# Editing a minibinder against a DUF4440 domain-containing protein

We began with a 91-residue minibinder that lay against its target, a DUF4440 domain-containing protein from Pseudomonadota, in two places. Its second helix and neighboring strands covered a target helix, while its third helix and tail reached toward the target's strands and loops. All structures and outcomes here were computed by a prediction model, not measured, and real binding may differ.

The target: MPSHVETLIALECSLHEPQIRCSAERLGARLHEQFREFGRSGAVYNRLSILAQVANADVQPTIWAQDFALETLSDDLALLTYRSAHIDQNGQLHRHTNRSSLWQWTDDGWQMRFHQGTPTEAFEKKTTEIGPHCVNGLT

The starting binder: MSERKLDLREAERISARAAAALRRGDPEEYMSLILSLFDFAAENGAVSAVIRREGGRNIASFYDASGELLLERVIPTTDEIQQAMREDHLQ

Backbone model:
């Protein structure tokens, strides 16, 4: 049985997949009704604005993610943190970001309640370690 | 505008300011104002939105839980702005 950490990492990475992101129904199933996001730019999104963007999504970046850490805050609330970047066809990272997600257990399963991305310094890509990695289309 | 008696002055104000921000070449203010429109819609009962792009304009339609149209706004936009918004959220 996967642990909470494995489950929540898989759910987080699934939101990077084009098939999930481009479907308001599938993406919406993972977002809490009161979802909020502070984007890298400082812009503030709600569930409505995130879902509305799926109709315009025809090109998706490939997302690299590493250094996942989970903190269980209560029986139904978990904080997942990690570092992400866009990865190009040469395997180089850009748009390095510290990420946090608050996941809430509901009658409909785990739903993301909050997400924040904050620009950060370049970090070393961990291509040889055993651990979760997210690549667009693999998450 | 809306048959649900929303006070549309705030939506009109937001839309006009966003259009002005775009004309001034201020994409950060534009994005903030557009997202404020989504906040206004959600605070007033919107649960879904449809965005249609017609050249240099977005037509945003907001619907309540019963599927009734609450609000519709036509807002100028650019390819650069749309790409920036797509890249900013959740990734």
């Amino acid at each position: 049985m996967p642990s909470h950490v494995e489950t929540l990492i898989a759910l987080e990475c699934s939101l990077h997949e084009p098939q999930i992101r481009c479907s308001a129904e599938r993406l919406g199933a993972r977002l809490h009704e009161q979802f909020r996001e502070f984007g890298r730019s400082g812009a503030v999104y709600n569930r409505l604005s995130i879902l509305a963007q799926v109709a315009n999504a025809d090109v998706q970046p490939t997302i690299w993610a590493q250094d996942f850490a989970l903190e269980t805050l209560s029986d139904d609330l978990a904080l997942l943190t990690y570092r992400s970047a866009h990865i190009d066809q040469n395997g180089q990272l850009h748009r390095h970001t510290n990420r946090s997600s608050l996941w809430q257990w509901t009658d409909d399963g785990w739903q993301m309640r909050f997400h924040q991305g904050t620009p950060t310094e370049a970090f070393e890509k961990k291509t040889t370690e055993i651990g979760p990695h997210c690549v667009n289309g693999l998450t | 505008m809306s048959e649900r008696k929303l006070d549309l002055r705030e939506a009109e104000r937001i839309s006009a300011r966003a259009a002005a921000a775009l004309r001034r070449g201020d994409p950060e203010e534009y994005m903030s104002l557009i997202l404020s429109l989504f906040d206004f819609a959600a605070e007033n009962g919107a649960v879904s939105a449809v965005i249609r792009r017609e050249g240099g304009r977005n037509i945003a339609s907001f619907y309540d839980a019963s599927g009734e149209l609450l609000l519709e706004r036509v807002i100028p936009t650019t390819d650069e702005i749309q790409q920036a918004m797509r890249e900013d959220h959740l990734q």

In the first patch, binder F38 rested against target L48, S49 and A52, and binder D39 formed a salt bridge with target R36. In the second, binder D88 hydrogen-bonded to target R40, S41 and Y45, just ahead of the tail, H89 to Q91. Each mutant was built on the best design so far, which I'll call the parent sequence.

## Mutant 1: F38W+H89M+Q91D

Binder F38 lay on the target helix, H89 touched target Y45, I50 and Q53, and Q91 made backbone hydrogen bonds to target H86 and R99. When introduced into this binder, these edits severely impaired predicted binding. No reliable placement emerged. Tryptophan may have been too bulky, but we can't separate the three edits.

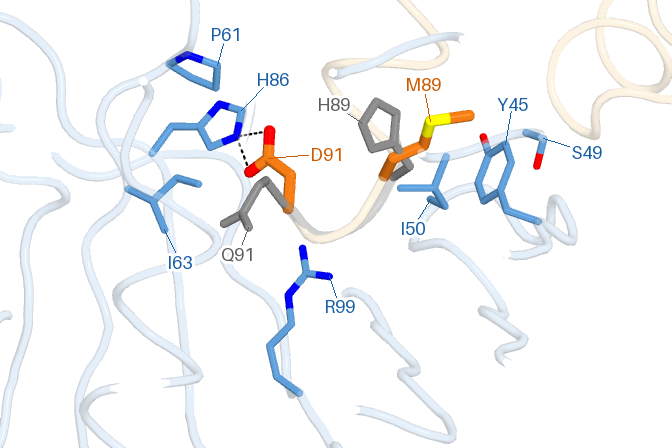
Binder Q91D and H89M near target Y45, I50, H86 and R99, with old side chains gray, new ones orange and target residues blue. Each close-up shows one of several predicted models, with close polar atoms joined by dashes; a bond that most other predictions lack is treated as absent in the text.

## Mutant 2: A42G+V47A+A49L

Binder A49 sat against target L48, which binder A42 and V47 only grazed. The predicted effect on binding was strongly detrimental, and the model could no longer dock the binder with confidence. Perhaps leucine crowded a close fit, or glycine loosened the second helix.

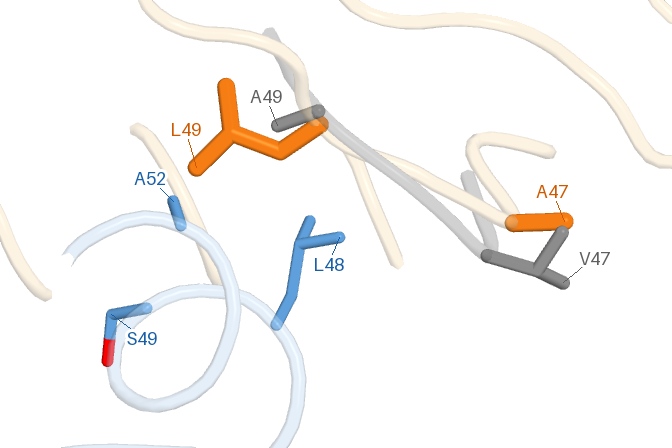
Binder A49L and V47A, overlaid on the earlier pose, beside target L48, S49 and A52.

## Mutant 3: F62H+H89R+L90V

Binder F62 touched target L48, binder H89 leaned on target Y45, and binder L90 met target E37, M112 and H115. In this binder, the edits sharply reduced predicted binding, leaving no trustworthy contacts. A more polar ring and a shorter aliphatic side chain may both have sacrificed hydrophobic packing, and the long arginine may have fitted poorly.

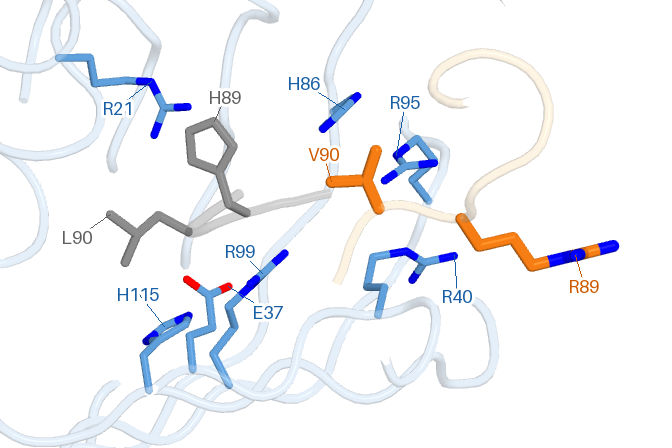
Binder L90V and H89R, superimposed on the earlier pose, with target R21, E37 and H115.

## Mutant 4: L35E+D39S+E87R

Binder L35 covered target A43 and Y45, D39 paired with target R36, and the backbone of E87 bonded to target R95. The expected affinity of this mutant trailed far behind that of the parent sequence. Its position was uncertain, plausibly because a charge had replaced a greasy contact and serine could not supply the salt bridge.

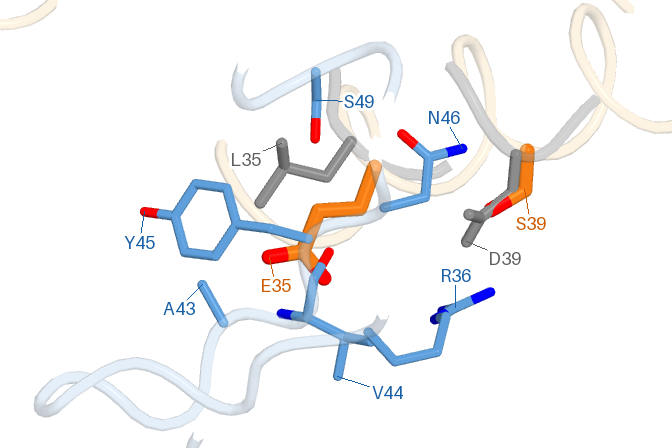
Binder L35E and D39S, placed on the earlier pose, near target R36, A43, Y45 and N46.

## Mutant 5: R52E+S66D+H89A

Binder R52 and S66 had no lasting contact with the target, whereas H89 touched target Y45, I50 and Q53. For this variant, predicted affinity was higher, and it became the parent sequence. Binder A89 kept only the contact with target Y45, and neither new acid engaged the target. A smaller side chain may have let the tail settle more comfortably, although the other edits could have contributed.

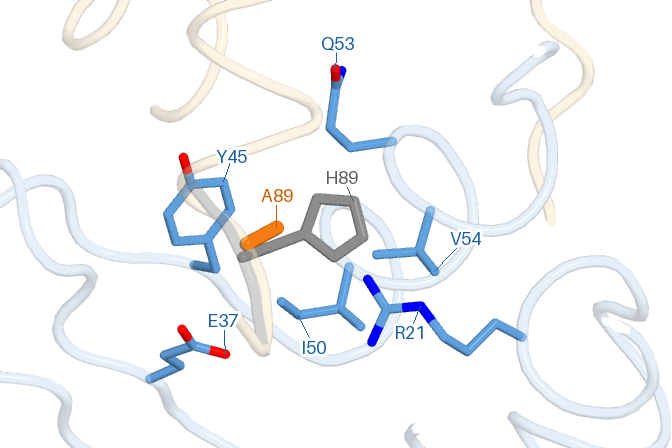
Binder H89A among target Y45, I50, Q53 and V54.

## Mutant 6: E3S+G56D+I81A

Binder E3 and G56, in loops, and I81, in the third helix, made no regular target contact. Now, when it came to these edits, predicted binding stayed about where it was, so we kept the parent sequence. The replacements also stayed off the target, and a new contact between binder M31 and target A43 brought no evident benefit.

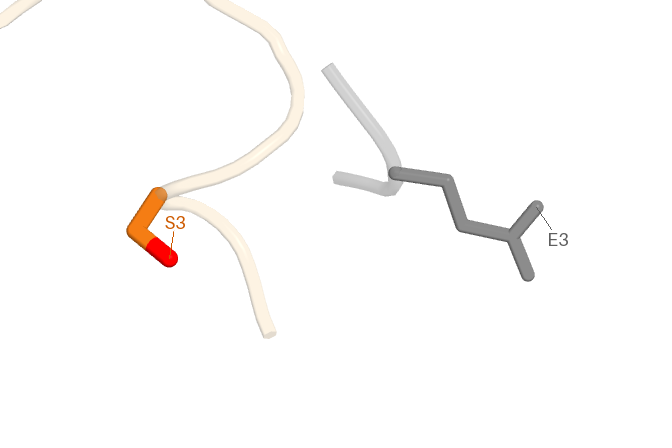
Binder E3S, with the old binder laid onto the new pose and no target residue close enough to draw.

## Mutant 7: M85N+R86W+A89G

Around the end of the third helix, binder M85, R86 and A89 touched target Q53, A57 and Y45, respectively. Once introduced, these edits badly impaired modelled binding, and no convincing complex formed. Asparagine and glycine offer less nonpolar surface than the residues they replaced and favor helices less, so they may have unsettled the approach to the tail.

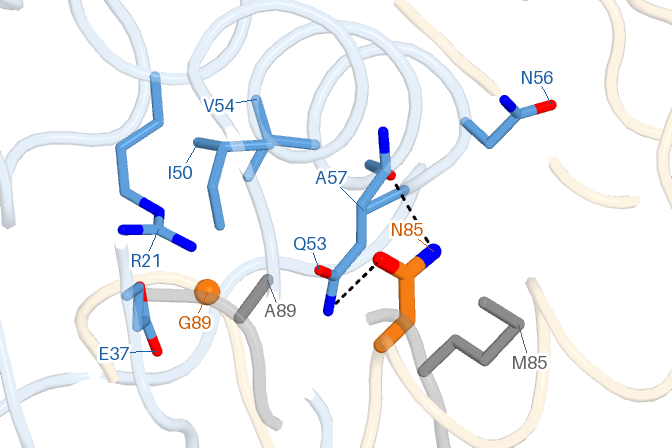
Binder A89G and M85N near target I50, Q53, V54 and A57.

## Mutant 8: L35Y+F38D+E87I

Binder L35 lay against target A43 and Y45, F38 covered target L48, and E87 now had a salt bridge to target R95. The effect on computed binding was highly detrimental. Without a dependable structure, I can only suggest that aspartate suited the nonpolar patch poorly, while isoleucine gave up a charge pair.

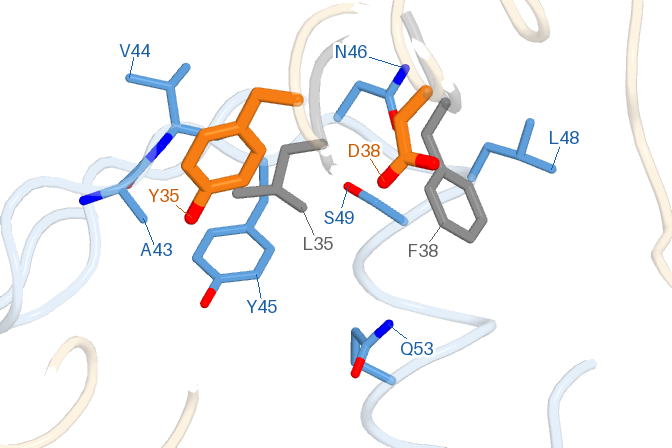
Binder F38D and L35Y, overlaid on the earlier pose, with target A43, Y45, L48 and S49.

## Mutant 9: F38N+I51T+D88H

Binder F38 and I51 both touched target A52, while D88 hydrogen-bonded to target S41, Y45 and the R40 backbone. In this binder, the combination greatly reduced expected binding, and the docking became unreliable. Both patches probably suffered: one lost hydrophobic bulk, and the other lost a compact carboxylate able to accept several hydrogen bonds.

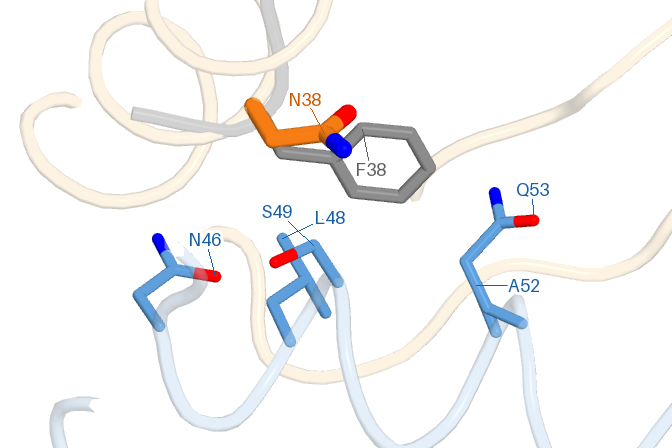
Binder F38N, set onto the earlier pose, beside target N46, L48, S49 and A52.

## Mutant 10: D39K+A89S+L90Y

Binder D39 paired with target R36, A89 touched target Y45, and L90 nestled against target I50, M112 and H115. The predicted affinity conferred by these edits fell far short of the parent sequence's. No clear binding mode remained. Lysine may have repelled target R36, and tyrosine may have overfilled the leucine's space.

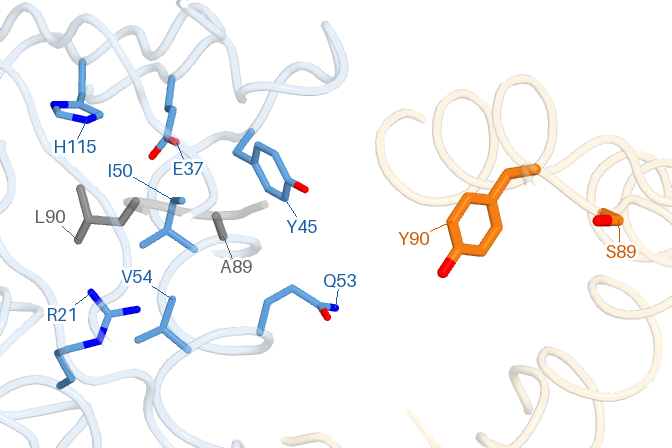
Binder L90Y and A89S, superimposed on the earlier pose, near target E37, Y45, I50 and H115.

## Mutant 11: L6I+S48A+R57Y

Binder S48, on the first strand, just brushed target L48, while binder L6 and R57 had no stable target partner. This variant's computed affinity was higher than the parent sequence's, and we carried all three edits forward. The edited positions gained no contacts, but binder Q91 picked up packing against target H16 and hydrogen bonds to target Y82 and S84. That suggests an indirect benefit, which I can't assign to one edit.

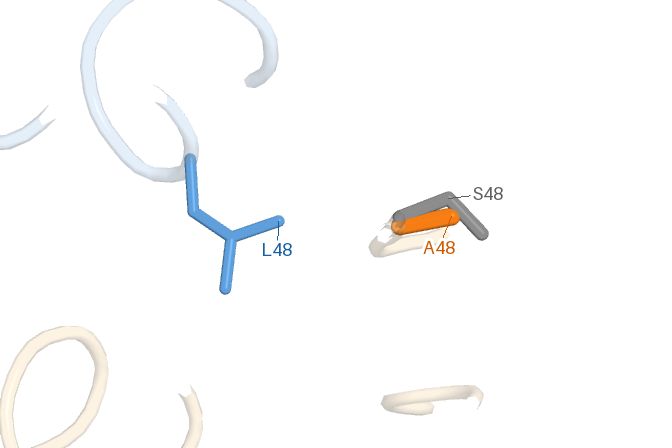
Binder S48A next to target L48.

## Mutant 12: E29A+E52R+A89H

Binder E29 and E52 lacked consistent target contacts, and A89 touched target Y45. When it came to this trio, which restored two starting residues, predicted binding got much worse. Histidine again reached target I50 and Q53, and binder D88 gained a backbone bond with target R40, but binder Q91 lost hydrogen bonds to target Y82, S84 and R99. The larger ring may have shifted the tail, though the two charge changes could also have mattered.

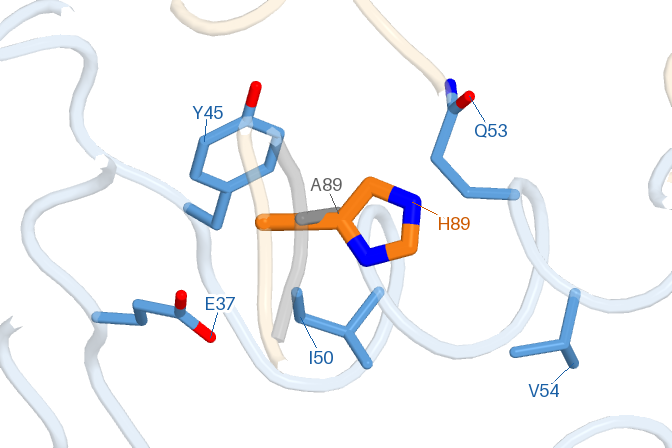
Binder A89H beside target Y45, I50 and Q53.

## Mutant 13: R86P+E87S+Q91D

Binder R86 touched target A57, E87 bonded through its backbone to target R95, and Q91 hydrogen-bonded to target H16, Y82, S84 and R99. Introduced together, these edits had essentially no effect on predicted binding, and the parent sequence stood. Binder P86 met target S41, S87 only skimmed target R95, and D91 formed salt bridges with target R95 and R99 while keeping the backbone bond to target H86. Those charge pairs may have offset the lost hydrogen bonds.

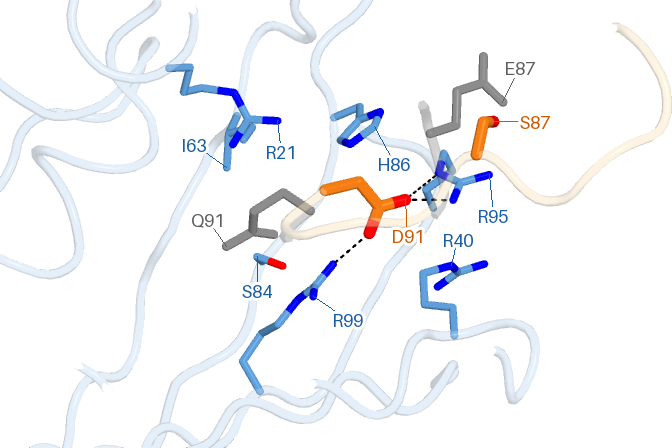
Binder Q91D and E87S with target S84, H86, R95 and R99.

## Mutant 14: M31A+F62R+A89S

Binder M31 grazed target S41, A43 and Y45, F62 rested on target L48, and A89 met target Y45. The modelled effect on binding was very detrimental, with no credible arrangement of the pair. Replacing an aromatic ring with a charged arginine beside the target's leucine was one plausible cause.

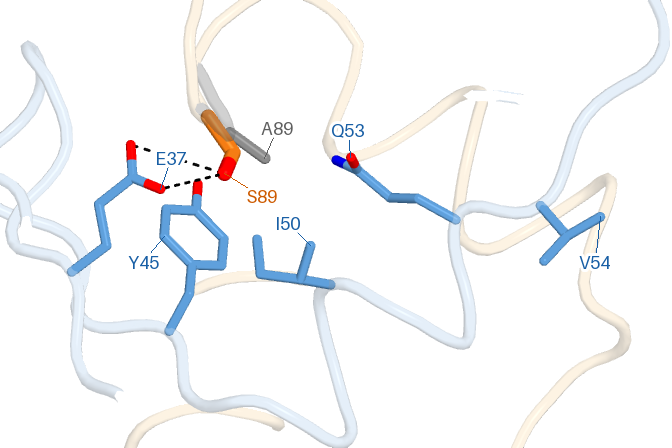
Binder A89S near target Y45, I50 and Q53.

## Mutant 15: L33T+T78F+I81A

Binder L33 sat in the second helix, T78 in a loop and I81 in the third helix, none in sustained contact with the target. In this binder, the edits boosted predicted binding and joined the parent sequence. The new residues stayed off the target too. Binder Q91 gained packing on target P61 and H86 and a backbone bond to target R99 but left target H16, while binder L35 left target A43. These exchanges don't clearly explain the gain.

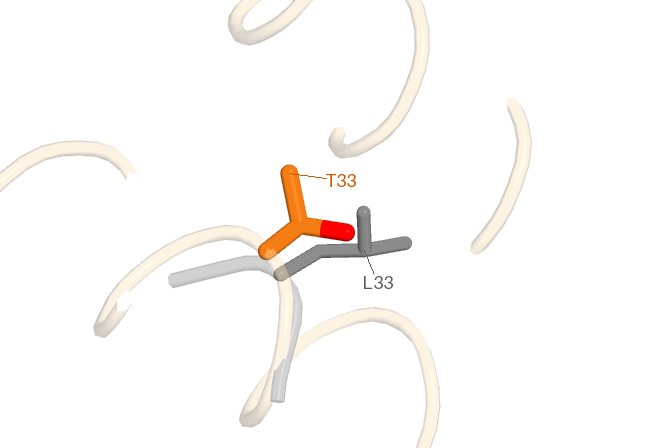
Binder L33T, with no target residue near enough to show.

## Mutant 16: S32R+A60Y+A89H

Binder S32 and A60 had no persistent target contacts, while A89 now touched target Y45 and Q53. The expected affinity from these edits trailed that of the parent sequence, which we retained. Binder R32 bonded to the backbone of target S41, H89 added target I50, and further contacts appeared elsewhere. However, binder R86, L90 and Q91 lost packing on target A57, I50 and H86, respectively. Histidine may again have gained contacts at its neighbors' expense.

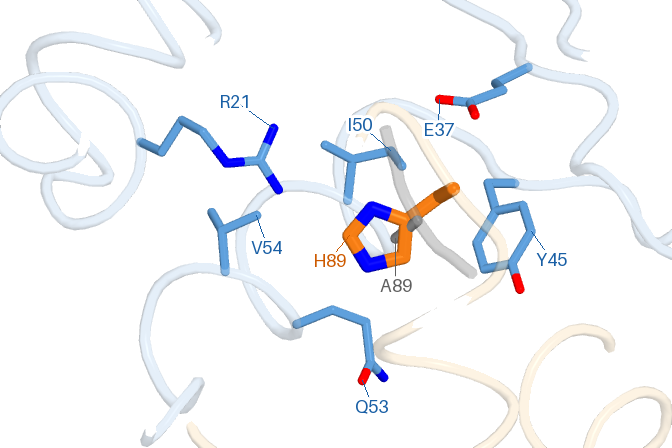
Binder A89H among target R21, E37, Y45, I50 and Q53.

## What this target wants from a binder

The overall best was mutant 15, carrying L6I+L33T+S48A+R52E+R57Y+S66D+T78F+I81A+H89A. It had a confidently modelled interface and was predicted to bind far better than the starting design.

The final binder: MSERKIDLREAERISARAAAALRRGDPEEYMSTILSLFDFAAENGAVAAVIEREGGYNIASFYDADGELLLERVIPTFDEAQQAMREDALQ

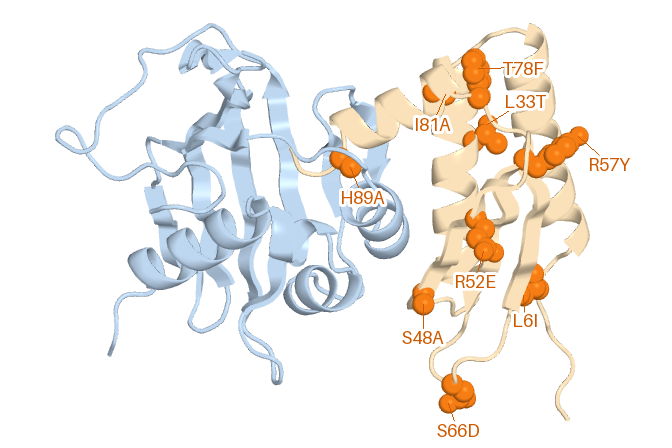
The whole final complex, with the target pale blue, the binder pale orange and side chains that differ from the start as orange spheres.

So what did the predictions favor? In the first patch, they favored hydrophobic side chains: binder L35 on target Y45, and the aromatic binder F38 and F62 near target L48. Beside these, they favored the acidic binder D39 facing target R36.

In the second patch, they favored binder D88 accepting hydrogen bonds around target S41, followed by a small alanine at binder position 89 and leucine at 90. Binder Q91 held target H86 and R99 through its backbone, and aspartate was tolerated there in one combination, where it paired with target arginines.

The predictions argued against polar or charged replacements in the hydrophobic patch, against losing the acids at binder positions 39 and 88, and against resizing binder L90 or returning histidine to position 89. Because edits always came in groups, each of these preferences is an inference. Apart from the trimming of binder H89, the predicted gains came from edits with little or no target contact, made while the main interface side chains were left in place.